# Fitting an antibody to adrenal ferredoxin

How does an antibody grip a surface where charges, greasy side chains and bare backbone lie side by side? This site on adrenal ferredoxin, a small iron-sulfur electron carrier, mixes all three across its strands and loops. Covering a greasy patch releases water, while covering a polar group costs energy unless the binder supplies a new partner.

The target sequence is: SSSEDKITIHFINRDGEKLTTQGKIGDSLLDVVVENNLDIDGFGACEGTLACSTCHLIFEDHIYEKLDAITDEENDMLDLAYGLTDRSRLGCQIYLTKSMDNMTVRVPDAVADARQSVDVGKNS

The starting antibody variable domains are: VH: QVQLVQSGAEVKKPGASVKVSCKAFGYTFTDHLMHWVRQAPGQGLEWVGWINPGRGSTRYAQKFQGRVTMTRDTSISTAYMELSRLRSDDTAVYYCARGKDWLLVYVLDYWGQGTMVTVSS VL: DIQMTQSPSSVSASVGDRVTIACQASQSILNFLNWYQQRPGKAPQLLIYKASTLESGVPSRFSGSGSGTDFTLTINSLQPEDFATYYCQQDYTNSLTFGGGTKLEIK

In silico complex, binder last:
């Protein structure tokens, strides 16, 4: 596809690694994670149906301010997320626009949704 | 009052190992990556790697793969960098530096005072 | 790795002058560029991140600009405490690299 159809997105995974990839305008952030096989364990367990909070992402302030208004359904599910912040949304509900090119999103260090066993904190 | 306090200067022989510590104060140790950066005398800055203190995961610069090990002890908020098979060109000041936050993980907002490691016969 | 080239390697200026320092990346790094100040015998200190955002507590006489491959640190109304070496650093990739530094000397 042409570069005009795609934007670059930087995911900071739970370990702190930057996962830089491309997504098509109109795809959700969940679509981006799935289509590019990003190494984010347990992400999007409900496949975007708002039955889980495992696609929780944290946004930069200037990006967050321009996101479409959160629906009551997303907000109710998001409230169950571990590590909720003022800049949190569910990635399955966020569709890529040109203004998001080169944005950075953080995958929270979640113990998370009980239906998704995610090992938080490794002892050494 | 964020502060990073490093262990004292070390003198080592070629072939030895050195372990430098960096104790963190004034913030939640496990919420920020800890980077290590070195500076040979009269030279610029060179990134060595980072550790995620919460998860224990690491990433090392390719130049140091196989010779550097980064660890931490979360009970005392201390990060460690161990460099093995030392050579004279490893002589440098080694800094720990904190990643600014959970989005700006590679922006280094607070630095330790540095630890001089001298490798000589 | 992305190479970062700083110019000039040193510059002399007087108190009150406007000074610019350049940093060039070997490929586009968008705005993923940070600036640090290192005074003699001290650890580096963060000045600017994301090319143009001033770190809290840094005097407003410092500013950053640029995107892509070409970046500039500007110091307006140079002060005696600004005598230091300045480093740029890219964080676009997982392999952080620094420029070679620019030493600012006060005439």
């Amino acid at each position: 596809s042409s570069s005009e159809d795609k934007i670059t997105i930087h995911f900071i995974n739970r370990d702190g690694e930057k996962l830089t990839t491309q997504g098509k305008i109109g795809d959700s952030l969940l679509d981006v994670v799935v289509e590019n096989n990003l190494d984010i364990d347990g992400f999007g367990a409900c496949e975007g149906t708002l039955a889980c909070s495992t696609c929780h992402l944290i946004f930069e302030d200037h990006i967050y301010e321009k996101l479409d208004a959160i629906t009551d359904e997303e907000n109710d599910m998001l409230d169950l997320a571990y590590g909720l912040t003022d800049r949190s949304r569910l990635g399955c509900q966020i569709y890529l626009t040109k203004s998001m090119d080169n944005m950075t999103v953080r995958v929270p260090d979640a113990v998370a949704d009980a239906r998704q066993s995610v090992d938080v904190g490794k002892n050494s | 009052q964020v502060q990073l306090v490093q262990s004292g200067a070390e003198v080592k022989k070629p072939g030895a190992s050195v372990k430098v510590s960096c104790k963190a104060f004034g913030y939640t140790f496990t919420d920020h990556l800890m980077h290590w950066v070195r500076q040979a005398p009269g030279q610029g800055l060179e990134w060595v790697g980072w550790i995620n203190p919460g998860r224990g995961s690491t990433r090392y610069a390719q130049k140091f793969q196989g010779r550097v090990t980064m660890t931490r002890d979360t009970s005392i908020s201390t990060a460690y960098m161990e460099l093995s098979r030392l050579r004279s060109d490893d002589t440098a000041v080694y800094y720990c530096a904190r990643g600014k936050d959970w989005l700006l993980v590679y922006v280094l907002d607070y630095w330790g005072q540095g630890t001089m490691v001298t490798v000589s016969s | 790795d992305i190479q970062m080239t700083q110019s000039p390697s040193s510059v002399s200026a007087s108190v009150g002058d406007r000074v610019t320092i350049a940093c060039q990346a070997s490929q586009s790094i968008l705005n993923f560029l940070n600036w640090y100040q290192q005074r003699p015998g001290k650890a580096p200190q963060l000045l600017i991140y994301k090319a143009s955002t001033l770190e809290s507590g840094v005097p407003s006489r410092f500013s950053g600009s640029g995107s892509g491959t070409d970046f500039t640190l500007t110091i307006n109304s140079l002060q005696p405490e600004d005598f230091a070496t300045y480093y740029c650093q890219q964080d676009y990739t997982n392999s952080l690299t620094f420029g070679g530094g620019t030493k600012l000397e006060i005439k």

Every structure and effect on binding described here is predicted by computation, and none is measured. Antibody residues carry H: for the heavy chain or L: for the light chain, and residues without a prefix belong to the target. Numbering runs sequentially along each chain.

## Round 1: S to A at position H:57

Is this swap a gain, a loss or neutral for binding? It is a predicted gain over the starting design, and it is carried forward.

In CDR-H2, the second heavy-chain binding loop, H:S57 rests against D15 and hydrogen bonds to it. Alanine keeps the contact without the bond. Elsewhere, H:L103 leaves R106 and L:K50 loses its salt bridge to E60. These losses do not explain the improvement.

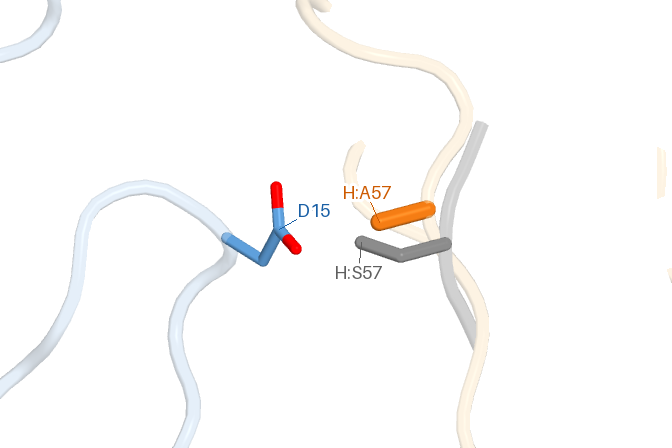
S to A at position H:57 beside D15, with the old side chain in gray, the new one in orange and the target in blue. These views use one predicted model apiece and draw its polar contacts as dashes; the discussion ignores those that don't recur across predictions.

## Round 2: L to F at position H:103

How does phenylalanine here affect recognition of the target? Predicted recognition improves, and the swap stays.

In the best design so far, this CDR-H3 leucine touches E60 and T104. The ring reaches those and also I58, F59, V105 and R106 on the target. Its broad face probably covers the patch more fully. Meanwhile L:F32 meets N102, and H:W102 loses its I58 contact and its backbone hydrogen bond to R106.

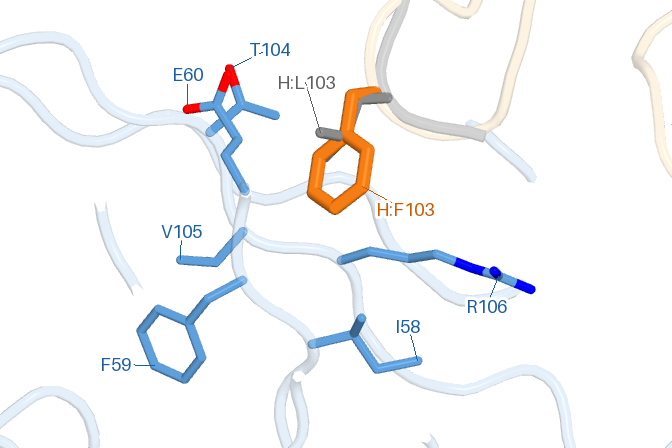
L to F at position H:103, with target residues I58, F59, E60, T104, V105 and R106.

## Round 3: W to M at position H:102

True or false: this variant and the best design so far bind about equally? False. The variant is predicted to bind better, so methionine is kept.

The CDR-H3 tryptophan lies against I12, D15, G16 and R106. Methionine settles against I58 and R106 and restores the backbone hydrogen bond to R106, suggesting that a slim, flexible chain fits better beside H:F103. L:N94 also gains a hydrogen bond to E17, although H:Y106 loses its bond to G16 and some light-chain packing disappears.

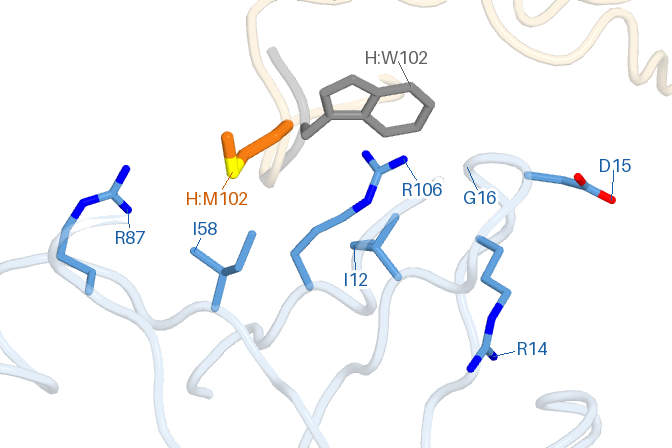
W to M at position H:102, with target residues including I12, G16, I58 and R106.

## Round 4: V to L at position H:105

Does leucine disrupt association with the target? Yes, modelled association weakens, and valine stays.

H:V105 in CDR-H3 sits against I12, and the longer leucine reaches G16 as well. Some neighbors gain contacts, but H:L33 leaves G16, H:W50 leaves D15, and L:D91 loses its salt bridge to K18. The extra bulk may shift how the antibody sits.

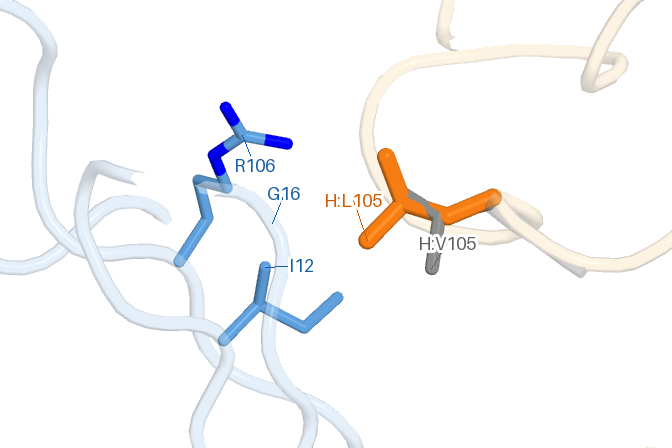
V to L at position H:105 near I12, G16 and R106, with the old binder laid onto the new pose.

## Round 5: V to Q at position H:105

Would glutamine be a step backward? Yes, predicted binding is far worse, and the swap is dropped.

Glutamine gives up valine's contact with I12 and only grazes R106. A long polar side chain seems a poor substitute for a compact hydrocarbon against isoleucine, even though H:Y106 regains its hydrogen bond to the G16 backbone.

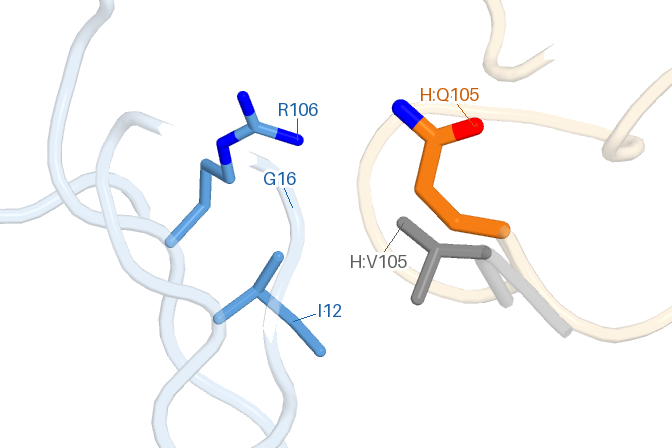
V to Q at position H:105, with I12, G16 and R106.

## Round 6: F to R at position H:103, Y to N at H:106, N to D at L:94

Do these swaps add up to a gain, a loss or no change? They give a large predicted loss, and none is kept.

Beforehand, H:F103 covers the patch around F59, H:Y106 rests on K18, and L:N94 in CDR-L3 hydrogen bonds to E17 and the K18 backbone. The variant cannot be placed reliably, so its contacts are unknown. Removing aromatic surface and putting an acid near E17 could both hurt, but their effects cannot be separated.

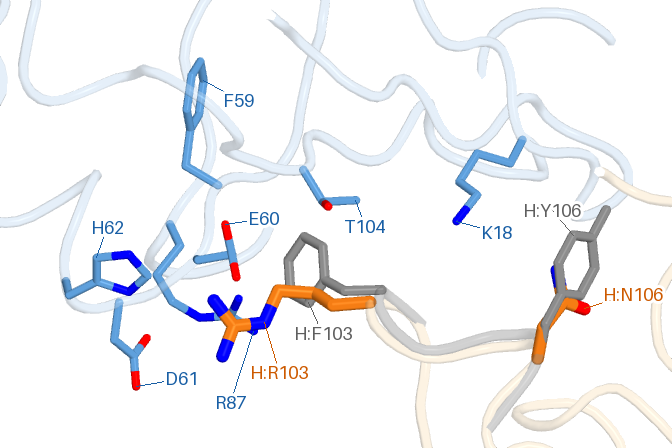
F to R at position H:103 and Y to N at H:106, laid onto the earlier pose near K18, F59, E60 and T104.

## Round 7: N to S at position H:52, R to N at H:55, D to Q at L:91

What happens to recognition with this combination? It is predicted to suffer badly, so the best design so far stands.

In CDR-H2, H:N52 hydrogen bonds to the D15 backbone, while H:R55 forms a salt bridge with D15 and bonds to the D109 backbone. Their shorter replacements scarcely reach the target. In CDR-L3, L:Q91 keeps the backbone hydrogen bond to K18 but loses the salt bridge. The weakened polar network plausibly explains the result, without singling out any swap.

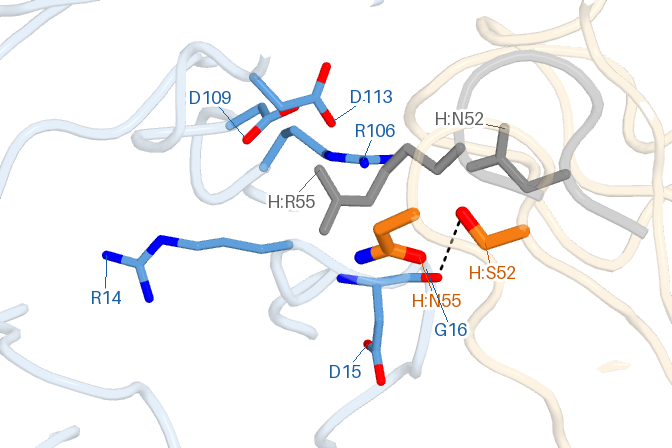
R to N at position H:55 and N to S at H:52, with target residues including R14, D15 and D109.

## Round 8: L to F at position H:33, K to D at L:50, Y to W at L:92

Is it true that this variant binds about as well as the best design so far? No, it is expected to bind far worse and is set aside.

H:L33 in CDR-H1 lies against G16, L:K50 in CDR-L2 skims E60, and L:Y92 in CDR-L3 rests on T20. No trustworthy pose emerges for their replacements. Crowding by larger rings and repulsion from E60 are both possible, but neither is established.

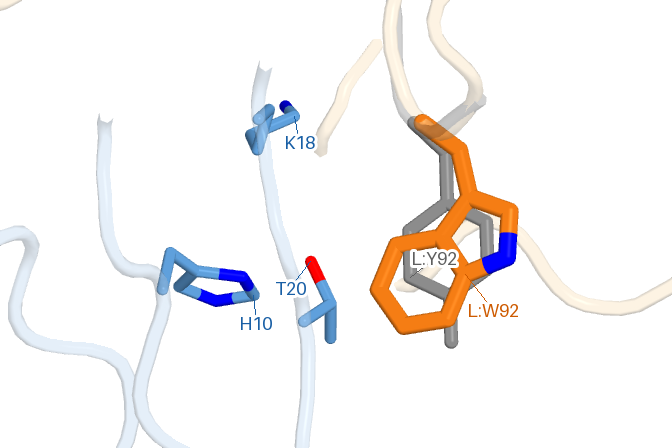
Y to W at position L:92, laid onto the earlier pose beside H10, K18 and T20.

## Round 9: M to W at position H:102, F to Q at L:32, D to E at L:91

Do these swaps disrupt association? No, computed association is about the same, and the best design so far is retained.

H:W102 touches G16 and R106 but lacks methionine's I58 contact and backbone hydrogen bond. In CDR-L1, L:Q32 preserves the contact with H10 and adds a hydrogen bond to K18. L:E91 holds K18 much as aspartate does. Given round 3, the light-chain swaps may be offsetting a cost from tryptophan.

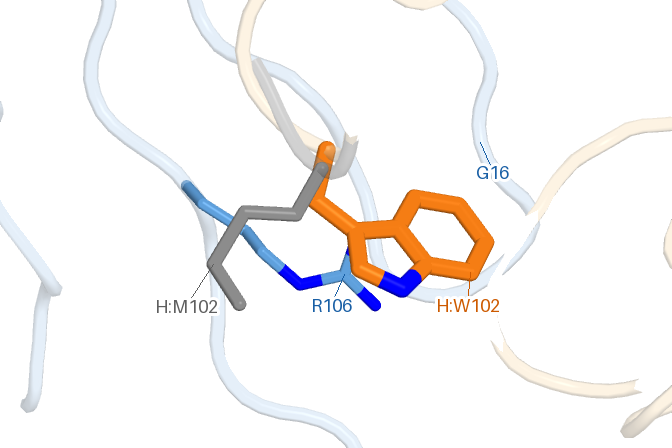
M to W at position H:102 near G16 and R106, with the old binder laid onto the new pose.

## Round 10: R to F at position H:55, R to F at H:59, N to D at L:94

Would this set move the binder backward? Yes, predicted binding falls sharply, and all three swaps are discarded.

The CDR-H2 arginines form salt bridges, H:R55 with D15 and H:R59 with E17. H:F55 still lies against the target but cannot pair with a charge, and H:F59 hardly reaches E17. L:D94 replaces a hydrogen bond to E17 with a nearby negative charge. Together, the swaps probably spoil the charge match with these acids.

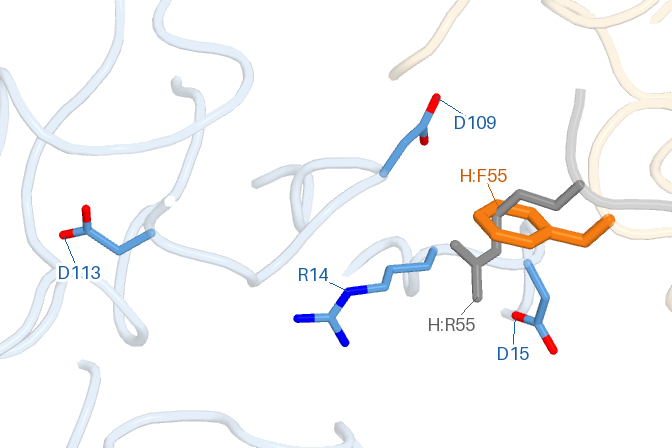
R to F at position H:55, with R14, D15, D109 and D113.

## Round 11: Y to F at position L:92

Is removing this hydroxyl a gain, a loss or neutral? The prediction is neutral, and tyrosine stays.

L:Y92 leans on T20, whereas phenylalanine only brushes H10 and K18. Neither the hydroxyl nor the T20 contact appears to contribute much.

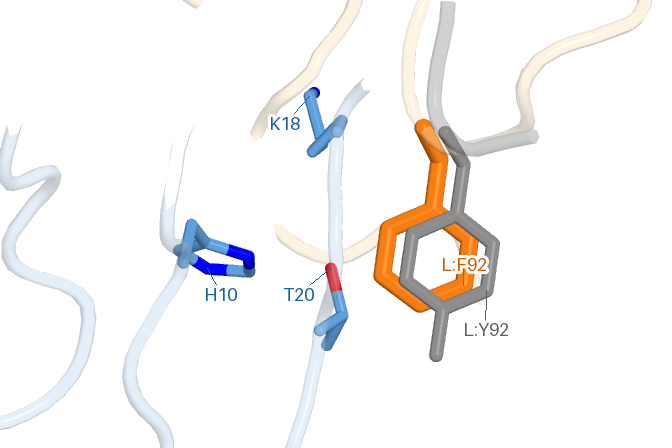
Y to F at position L:92, with H10, K18 and T20.

## Round 12: V to P at position H:105, N to D at L:31, Y to L at L:92

How does recognition respond to these swaps? Modelled recognition improves, and all three are carried forward.

Proline keeps valine's contact with I12, L:D31 in CDR-L1 keeps asparagine's hydrogen bond to N102, and L:L92 has only glancing contacts where tyrosine rests on T20. H:Y106 gains a bond to the G16 backbone, while L:D91 loses its salt bridge. Proline may steady CDR-H3 without adding bulk, but the gain belongs to the group.

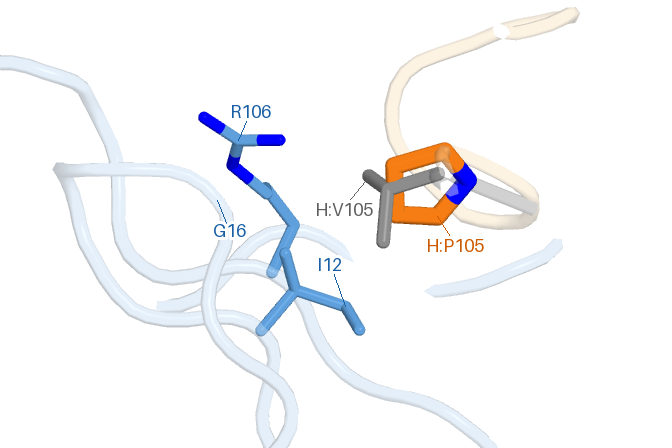
V to P at position H:105, with I12, G16 and R106.

## Round 13: K to L at position L:50

True or false: this swap leaves binding about equal? False. Predicted binding is worse, so lysine remains.

L:K50 now only grazes N102, and leucine makes no consistent contact with the target. So small a change does not explain the result, though lysine's charge might act at a distance.

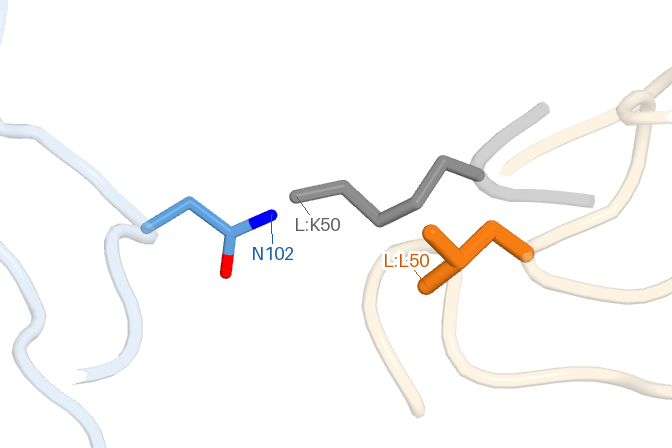
K to L at position L:50, with N102.

## Round 14: R to Y at position H:59

Does tyrosine here disrupt association? No, predicted association is essentially unchanged, and arginine stays.

Both side chains lie against E17, but only arginine forms a salt bridge. That bridge appears dispensable when packing remains, a reason not to blame round 10 on the loss of this charge alone.

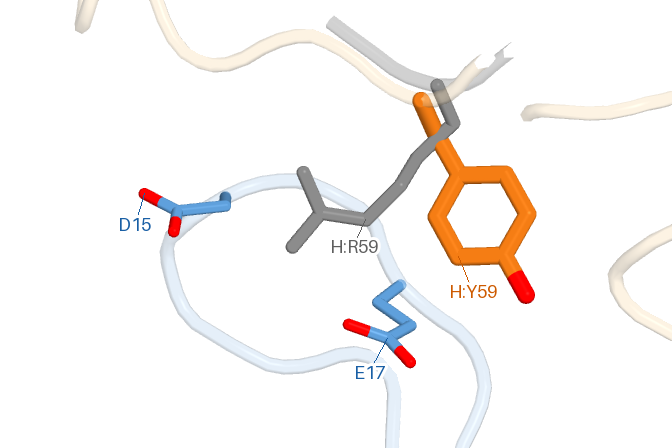
R to Y at position H:59, with D15 and E17.

## The best design overall

The design from round 12 is predicted to bind far better than the start. It carries H:A57, H:M102, H:F103, H:P105, L:D31 and L:L92, and its interface is modelled with confidence.

Its sequences are: VH: QVQLVQSGAEVKKPGASVKVSCKAFGYTFTDHLMHWVRQAPGQGLEWVGWINPGRGATRYAQKFQGRVTMTRDTSISTAYMELSRLRSDDTAVYYCARGKDMFLPYVLDYWGQGTMVTVSS VL: DIQMTQSPSSVSASVGDRVTIACQASQSILDFLNWYQQRPGKAPQLLIYKASTLESGVPSRFSGSGSGTDFTLTINSLQPEDFATYYCQQDLTNSLTFGGGTKLEIK

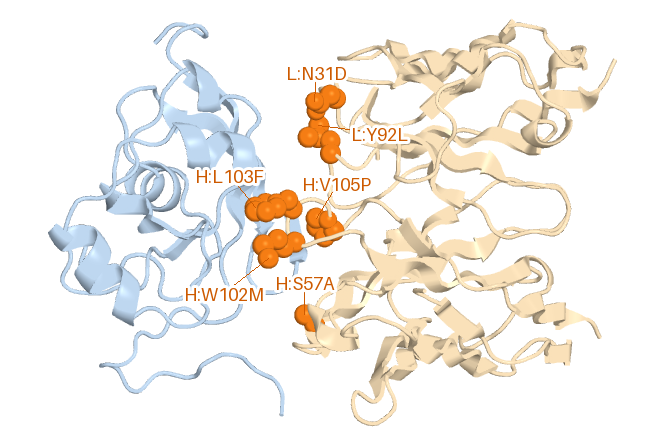
The whole final complex, with the target in pale blue, the binder in pale orange and side chains that differ from the start as orange spheres.

## What this target wants from a binder

In CDR-H3, the predictions favor nonpolar side chains of particular shapes: an aromatic ring at H:103 across I58 to E60 and T104 to R106, flexible methionine at H:102, and compact valine or proline at H:105 against I12.

Around D15, they favor alanine at H:57 and keeping H:N52 and H:R55 for hydrogen bonding and charge pairing, though the evidence for that pair comes from combined swaps. H:L33 and H:W50 cover G16, while H:Y106, L:D91 and L:N94 hydrogen bond to K18. There is more freedom at L:92, and H:59 accepts arginine or tyrosine.

The predictions argue against leucine or glutamine at H:105 and leucine in place of L:K50. They also disfavor combinations that strip the rings from H:103 and H:106, remove the partners of D15, or bring an acid close to E17.